# Nanobody design review: a Micrococcales DUF2087 protein

The target was a DUF2087 domain-containing protein from Micrococcales, possibly a single domain of the full protein. Its binding site combined the N-terminal tail, a loop rich in charged and polar residues, and neighbouring helical surfaces.

Target sequence: MDFPTPPPDLARLFNKHGDLVSMPVKKDLRLQFLTWIASTLPKGRDLTETEINAGLRPIDGDVATLRRYLVEAGLVERPSPGTYRVPAVAD

Starting nanobody: EVQLVESGGGLVQPGGSLRLSCAASGRTFGIQVMGWYRQAPGKGRELVAGIITGNGRTGYADSVKGRFTISRDNAKNTLYLQMNSLRPEDTAVYYCAFARNLAFLLNGTGEAYWGQGTLVTVSS

Folding the sequences together gives this model.
Amino acid sequence: MDFPTPPPDLARLFNKHGDLVSMPVKKDLRLQFLTWIASTLPKGRDLTETEINAGLRPIDGDVATLRRYLVEAGLVERPSPGTYRVPAVAD
Amino acid sequence: EVQLVESGGGLVQPGGSLRLSCAASGRTFGIQVMGWYRQAPGKGRELVAGIITGNGRTGYADSVKGRFTISRDNAKNTLYLQMNSLRPEDTAVYYCAFARNLAFLLNGTGEAYWGQGTLVTVSS
């Protein structure tokens, strides 16, 4: 896949509606999951909080938690309050 | 609310080409992922190609990369799969699918609208 390929077991993290049931506990699996999420977001421009939430909501309704994990993992930057950016590095 | 109709399948010799179409009718607002799946006899359904509507990003299974191209016509709500250099192992029923949740890229996870499928047979 041209997308980052998640481990095969990531599908079990979602219910029949496509909502995330649980965040992976193991660090390696969680990083792979978050990397996959970041790969689907617009890259190389600033996003408002409303814009990044709109991109995350199709994955899980608890967008604040996803956003926090993405920033903590360094996959999404927060250059200023209320502004987010997915780096274009490695692409 | 969304109805999908595939067309373009058929019998083709190895090395040949086919172009599959998936025409959507109904309301497609909120659709964030479109894709082609295939199911060979006795096997599970597998993702062949996908496209994210918001940014146009595409992805392909390793088995078809370089041979298949997914595309869409925004004006017609139509999804395409151009299949070149076809091999006997590409023989399958091909399904298009439209989904609201990006989890769909995890091998069809979550809710999606599916077509009835179109048969592709690659045989000498």

Residues are numbered sequentially along each chain, without an antibody numbering scheme. All structures and binding outcomes were computed, and none was measured.

In the starting model, the binder's CDR2 and adjacent framework held the target's tail, Met1 to Phe3. CDR3 covered the target's Pro6, Phe14, Trp36 and Pro58 and reached its loop at His17. Every change below was made to the binder, starting from the current lead, the best design up to that point.

## 1. Gly59Phe

With Gly59Phe in place, the binder appeared to underperform the starting design in predicted binding. CDR2's Gly59 had only grazed the target's Met1, Asp2 and Phe3, and the mutant could not be placed reliably. A phenyl ring may have crowded the tail.

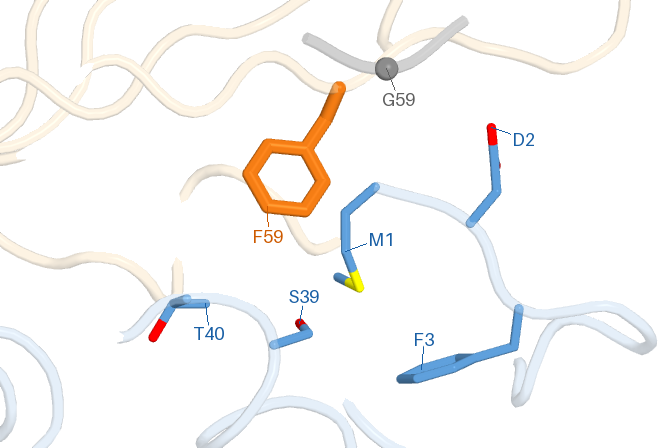
Gly59Phe by target Met1, Asp2 and Phe3, with the old side chain gray, the new one orange and target residues blue. Dashes in these pictures mark polar contacts in a single prediction; the text follows the consensus of the predictions, so the two can differ.

## 2. Asn101Arg

Binding-wise, the Asn101Arg mutant was predicted to be about unchanged. Asn101 in CDR3 had hydrogen-bonded to the target's His17 backbone and rested against Gly18. Arginine kept Gly18, reached Pro58, formed a salt bridge with Asp19 and bonded to the backbone of target Arg57. The added contacts did not explain the tie, and the change was not kept.

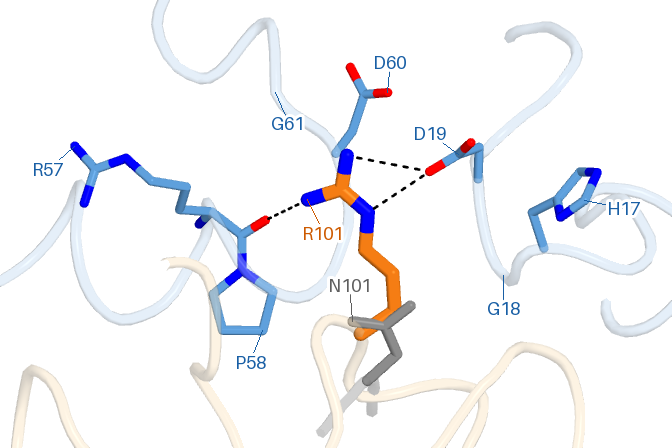
Asn101Arg with target His17, Gly18, Asp19, Arg57 and Pro58.

## 3. Ala103Ile

Put simply, Ala103Ile left the binder sticking about as before in the model. Alanine at this CDR3 position had touched the target's Phe14, and isoleucine extended to Pro6 and Gly18. The larger hydrophobic group was accommodated without clear benefit, so the starting design remained the current lead.

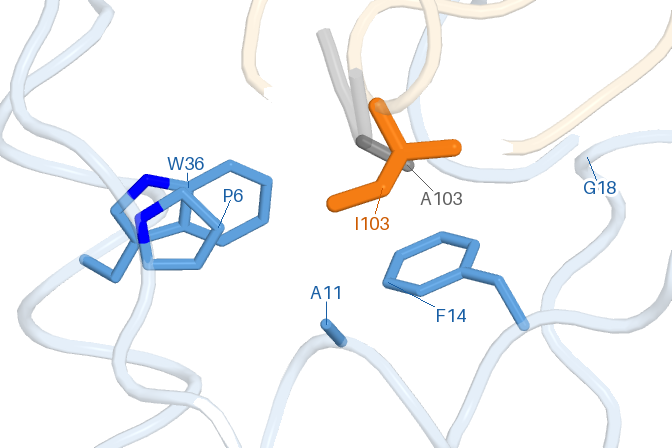
Ala103Ile with target Pro6, Phe14 and Gly18.

## 4. Asn101Asp

For Asn101Asp, predicted affinity fell sharply relative to the current lead. No dependable binding mode replaced the one in which asparagine met the target's His17 and Gly18. Aspartate's side chain cannot donate asparagine's hydrogen bond, and its charge was probably repelled by target Asp19, with which arginine had paired.

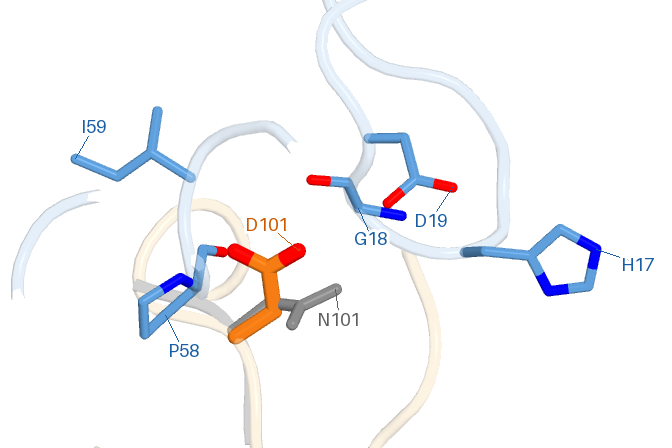
Asn101Asp, overlaid on the earlier pose, near target His17, Gly18 and Asp19.

## 5. Gln32Leu and Ala103Ile

With Gln32Leu and Ala103Ile in place, the binder was predicted to outbind the current lead. In CDR1, leucine retained glutamine's contact with target Pro58 and added target Arg57, while binder Val33 also settled against Pro58. Ile103 covered the target's Phe14 and Gly18.

Because Ala103Ile alone had been neutral, the gain probably came from Leu32 or from the combination. Leucine is a natural partner for a nonpolar proline ring. Both changes were carried forward.

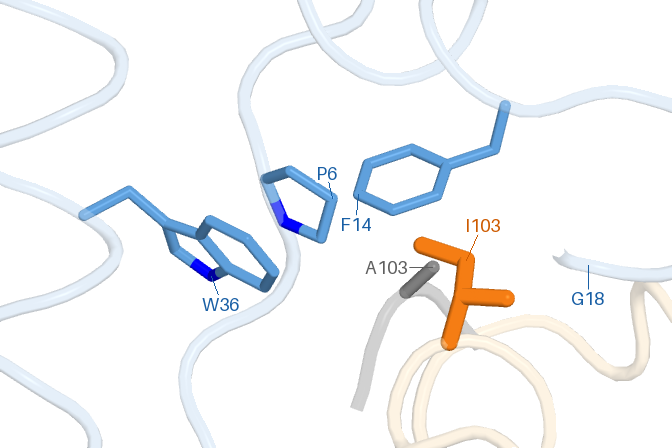
Ala103Ile with target Pro6, Phe14, Gly18 and Trp36.

## 6. Arg100His

In modelled binding, the Arg100His mutant was severely impaired. CDR3's Arg100 had formed a salt bridge with the target's Asp19, and with histidine the binder's placement became uncertain. Shorter and mostly uncharged at neutral pH, histidine probably could not sustain that pairing.

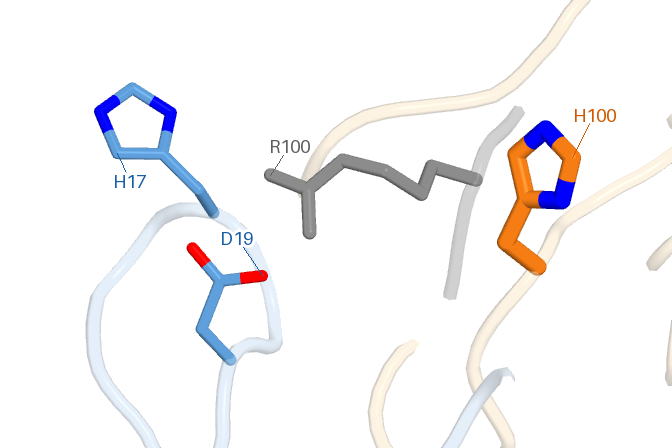
Arg100His near target His17 and Asp19.

## 7. Leu106Lys

Leu106Lys made the binder stick less tightly in the prediction. Leucine in CDR3 had nestled against the target's Phe3, Pro6 and Trp36, whereas lysine found no lasting partner. Binder Phe104 moved onto the target's His17 and Gly18, and binder Thr109 left Lys16. The hydrophobic patch seemed unable to accommodate a charge.

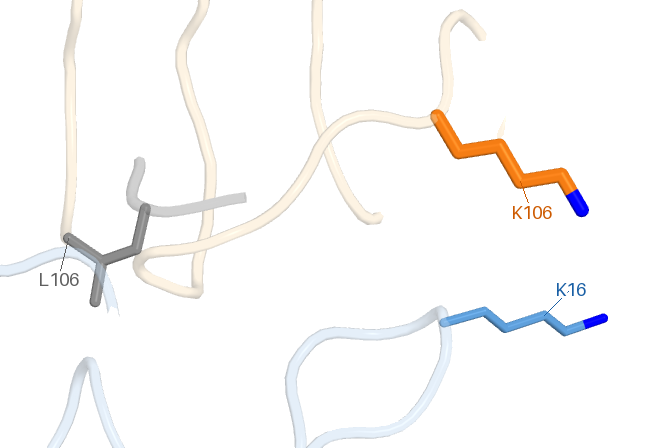
Leu106Lys, with the old binder overlaid on the new pose, and target Lys16.

## 8. Arg100Tyr

With Arg100Tyr, computed affinity dropped far below that of the current lead. The model offered no trustworthy complex once the arginine facing target Asp19 was gone. Tyrosine is long and can hydrogen-bond, but like histidine it lacked a full positive charge, which appeared to be the requirement here.

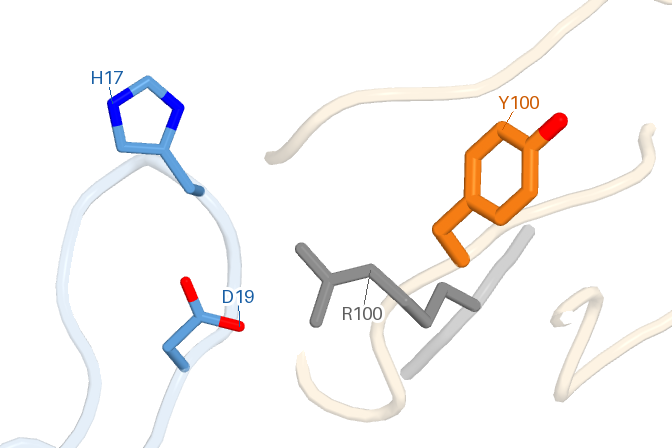
Arg100Tyr, overlaid on the earlier pose, near target His17 and Asp19.

## 9. Gly59Ala

Carrying Gly59Ala, the binder was predicted to underperform the current lead by a wide margin. Glycine had lain just against the target's Met1 to Phe3, and adding even a methyl group left the docking unresolved. This suggested either very little space or a backbone shape that depended on glycine.

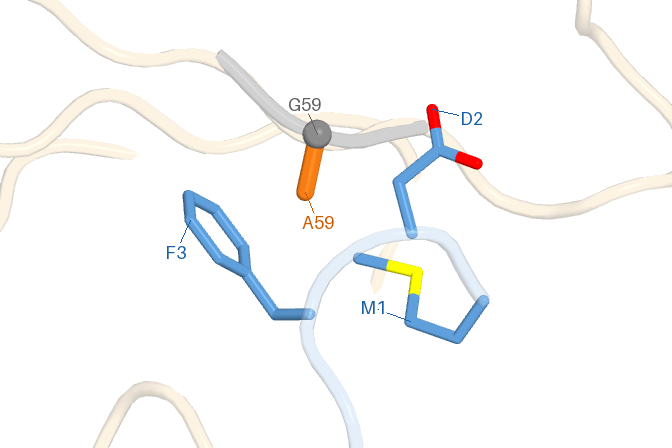
Gly59Ala, overlaid on the earlier pose, beside target Met1, Asp2 and Phe3.

## 10. Leu102Asn and Thr109Val

Binding-wise, the Leu102Asn and Thr109Val mutant was predicted to be badly impaired. Within CDR3, Leu102 had lain against the target's Thr40, Pro58 and Ile59, with a main-chain hydrogen bond to Pro58, while Thr109 touched Lys16. The mutant had no reliable pose. Putting a polar amide on that largely nonpolar surface was a plausible cause, but the two changes were not separated.

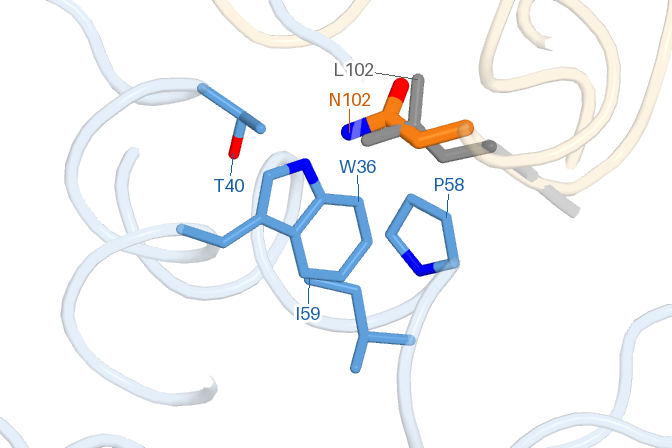
Leu102Asn with target Trp36, Thr40, Pro58 and Ile59.

## 11. Thr109Gln

Put simply, Thr109Gln was expected to make the binder stick much more tightly. Threonine had merely leaned on the target's Lys16, but glutamine hydrogen-bonded to the backbone of Ala11, Phe14 and Asn15. Its longer reach and amide tip probably suited the main-chain groups exposed where helix gave way to loop. Binder Glu111 also gained contact with target His17. This mutant became the current lead.

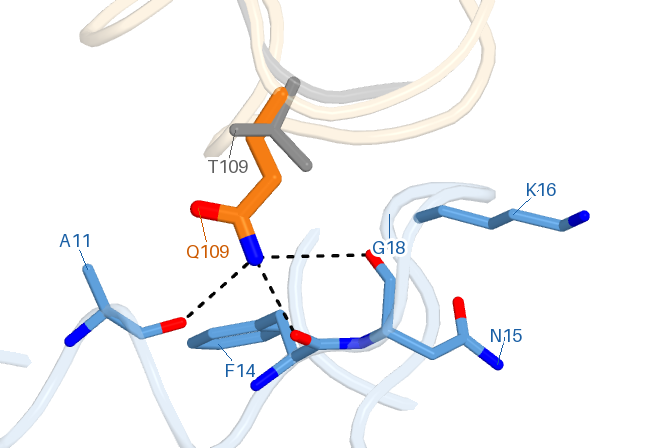
Thr109Gln with target Ala11, Phe14, Asn15 and Lys16.

## 12. Asn55Phe

For Asn55Phe, predicted affinity decreased greatly relative to the current lead. CDR2's asparagine had skimmed the target, whereas phenylalanine pressed against target Pro42, Leu47, Glu51 and Gly55. However, binder Arg57 lost its hydrogen bond to the target's Asp2 backbone and its contact with Pro42. The ring may have won its place by displacing a more useful neighbour.

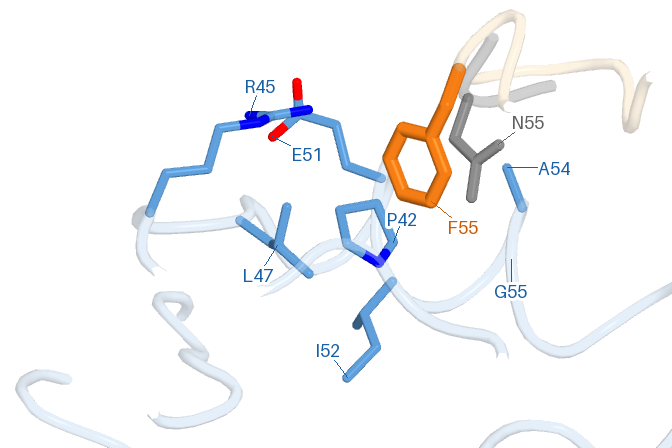
Asn55Phe with target Pro42, Leu47, Glu51 and Gly55.

## 13. Gly59Phe

With Gly59Phe added to the Gln109 design, the binder appeared far weaker than the current lead in the model. Glycine's light contact with the target's tail again gave way to an uncertain placement. The gains in CDR1 and CDR3 had apparently not made the ring any easier to accept.

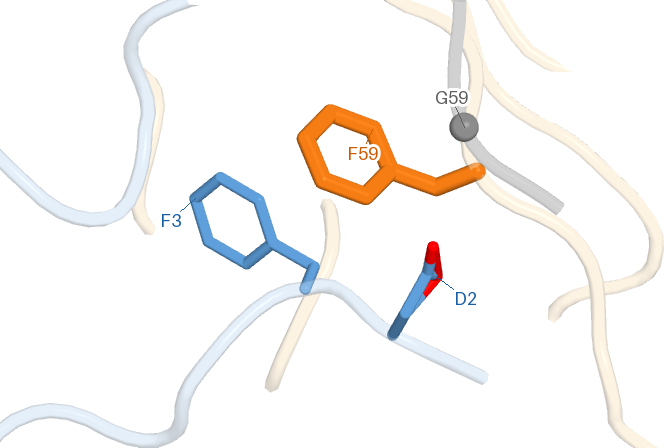
Gly59Phe beside target Asp2 and Phe3.

## 14. Arg57Glu and Ile103Met

The Arg57Glu and Ile103Met mutant was strongly impaired in predicted binding. Binder Arg57 in CDR2 had hydrogen-bonded to the backbone of the target's Asp2 and Thr40 and lain along Phe3 and Pro42. Ile103 had covered target Pro6, Phe14 and Gly18. No credible complex emerged with both replaced.

Glutamate removed a like charge near target Lys43, but it could not donate arginine's hydrogen bonds. That may have been the greater cost, although methionine could also have contributed.

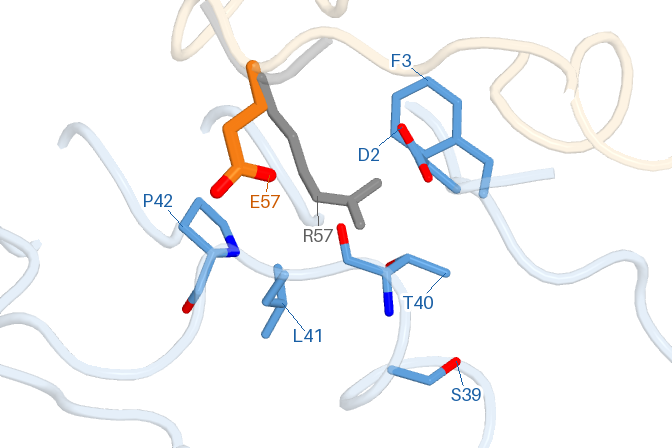
Arg57Glu, overlaid on the earlier pose, with target Asp2, Phe3, Thr40 and Pro42.

## 15. Asn101Arg

This time, Asn101Arg was predicted to make the binder stick more tightly. Arginine traded asparagine's bonds to the target's His17 and Gly18 backbone for a salt bridge with Asp19, a bond to the backbone of target Arg57 and contact with Pro58.

Arginine had made the same contacts in the second mutant without benefit, so its value seemed to depend on Leu32, Ile103 or Gln109, acquired since. The change was carried forward.

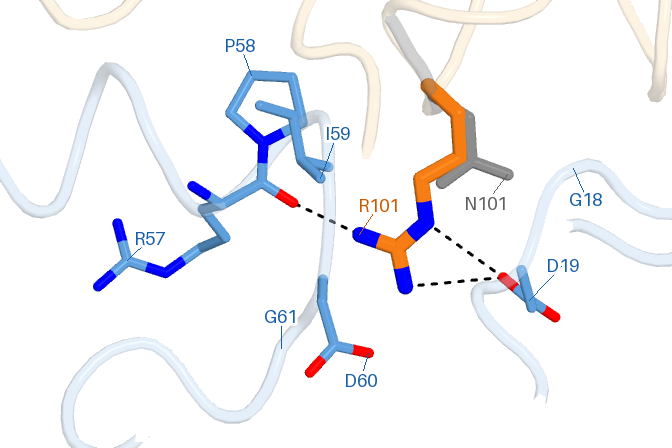
Asn101Arg with target Gly18, Asp19, Arg57 and Pro58.

## 16. Gly59Phe and Phe104Gln

With Gly59Phe and Phe104Gln together, computed affinity decreased relative to the current lead. Phe59 lay against the target's Asp2, Phe3 and Pro4, and CDR3's Gln104 bonded to the His17 backbone where phenylalanine had held no persistent contact. Meanwhile, binder Leu47 lost target Met1, binder Ile52 lost Phe3, and binder Arg57 lost its bond to Asp2. The grip on the tail appeared disturbed, and the effect of Gln104 alone remained unknown.

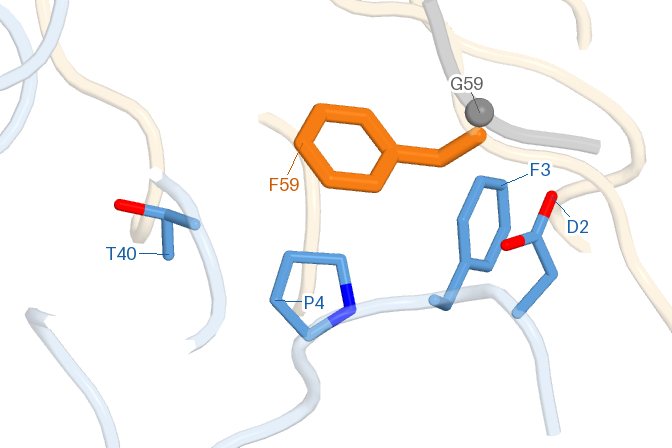
Gly59Phe with target Asp2, Phe3, Pro4 and Thr40.

## 17. Gly59Phe

With Gly59Phe alone on the Arg101 design, the binder was predicted to underperform the current lead. The ring made fuller contact than glycine with the target's Met1, Asp2 and Phe3, but binder Arg57 again lost its bond to Asp2. Binder Ile103 and Leu106 also lost target Pro6 and Thr5, respectively. Making room for the ring probably unsettled the tail.

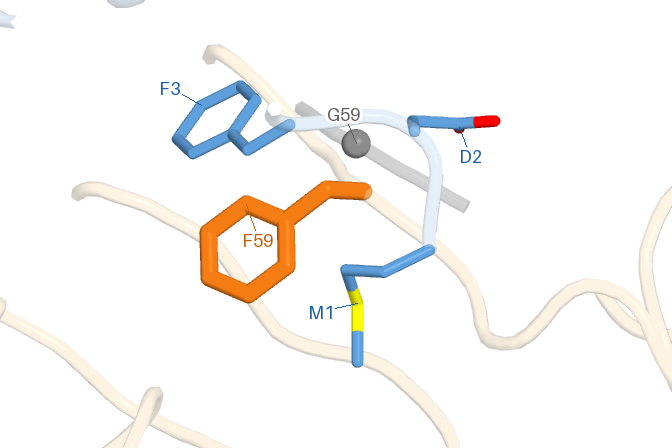
Gly59Phe against target Met1, Asp2 and Phe3.

## 18. Gly110Ser and Glu111Ser

Binding-wise, the Gly110Ser and Glu111Ser mutant was impaired in the model. In CDR3, Gly110 had shared a main-chain hydrogen bond with the target's Lys16, and Glu111 had bonded to His17. Ser110 made no stable contact and Ser111 only brushed Lys16. Binder Arg100 also lost its salt bridge to Asp19, suggesting that one or both original residues helped hold CDR3 against the target's loop.

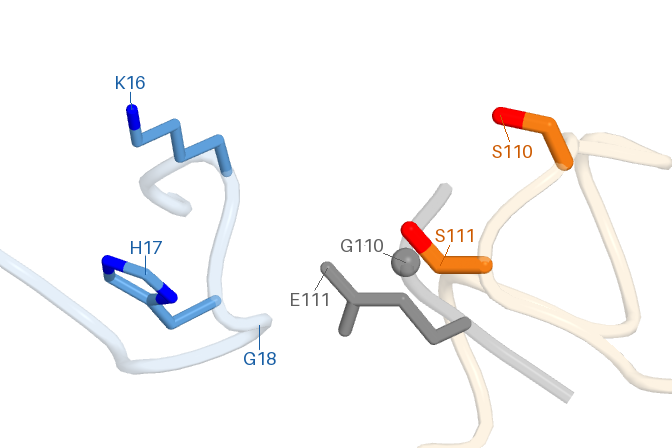
Gly110Ser and Glu111Ser near target Lys16, His17 and Gly18.

## 19. Gly59Phe and Glu111Ser

Put simply, Gly59Phe with Glu111Ser made the modelled binder stick far less tightly. Phe59 met the target's Asp2 to Pro4, while binder Leu47, Ile52 and Arg57 again lost contacts with the tail. Ser111 gave up glutamate's hold on target His17. The loss exceeded that of Gly59Phe alone on this lead, suggesting that glutamate's reach or charge mattered.

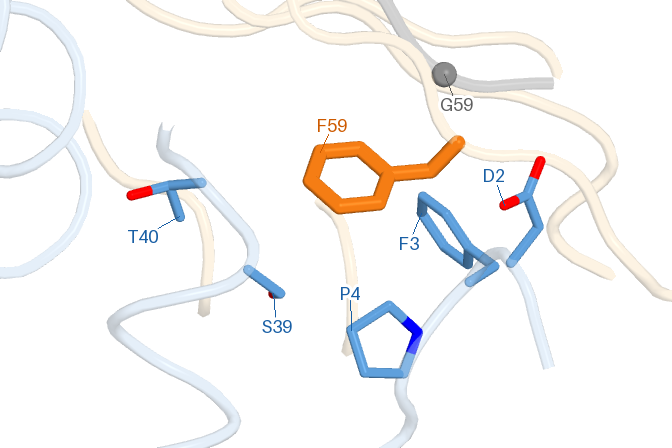
Gly59Phe with target Asp2, Phe3, Pro4 and Thr40.

## The resulting design

The best design was the fifteenth mutant, carrying Gln32Leu, Asn101Arg, Ala103Ile and Thr109Gln. It was predicted to bind far better than the start, with a confidently modelled interface.

Final sequence: EVQLVESGGGLVQPGGSLRLSCAASGRTFGILVMGWYRQAPGKGRELVAGIITGNGRTGYADSVKGRFTISRDNAKNTLYLQMNSLRPEDTAVYYCAFARRLIFLLNGQGEAYWGQGTLVTVSS

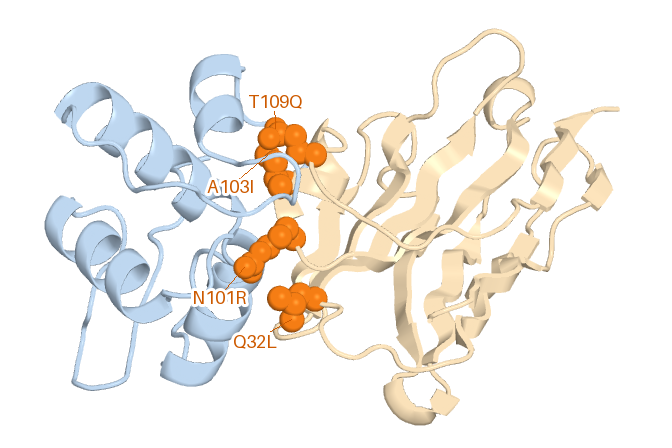
The final complex, with the target pale blue, the binder pale orange and side chains that differ from the start as orange spheres.

## What this target wants

Along the target's polar loop, the predictions favored positive charge and well-placed hydrogen bonds. Binder Arg100 and, in the later background, Arg101 paired with target Asp19. Glutamine at binder position 109 gave the largest predicted gain, reaching the target's backbone at Ala11 and Phe14. Binder Gly110 and Glu111 secured target Lys16 and His17.

On the nonpolar surfaces, the predictions favored aliphatic side chains: binder Leu106 against target Phe3, Pro6 and Trp36, and binder Leu32 and Leu102 against Pro58. Binder Ile103 fitted over target Phe14 but brought no gain alone. At the target's tail, they favored glycine at binder position 59 and an undisturbed binder Arg57, although that arginine, like Leu102, was only replaced alongside another change.

The predictions argued against neutral rings at binder position 100, an acid at 101, a charge at 106, a bulky ring at 55, and either alanine or phenylalanine at 59. Added contacts tended to be a poor bargain when they displaced binder Arg57 from the target's backbone.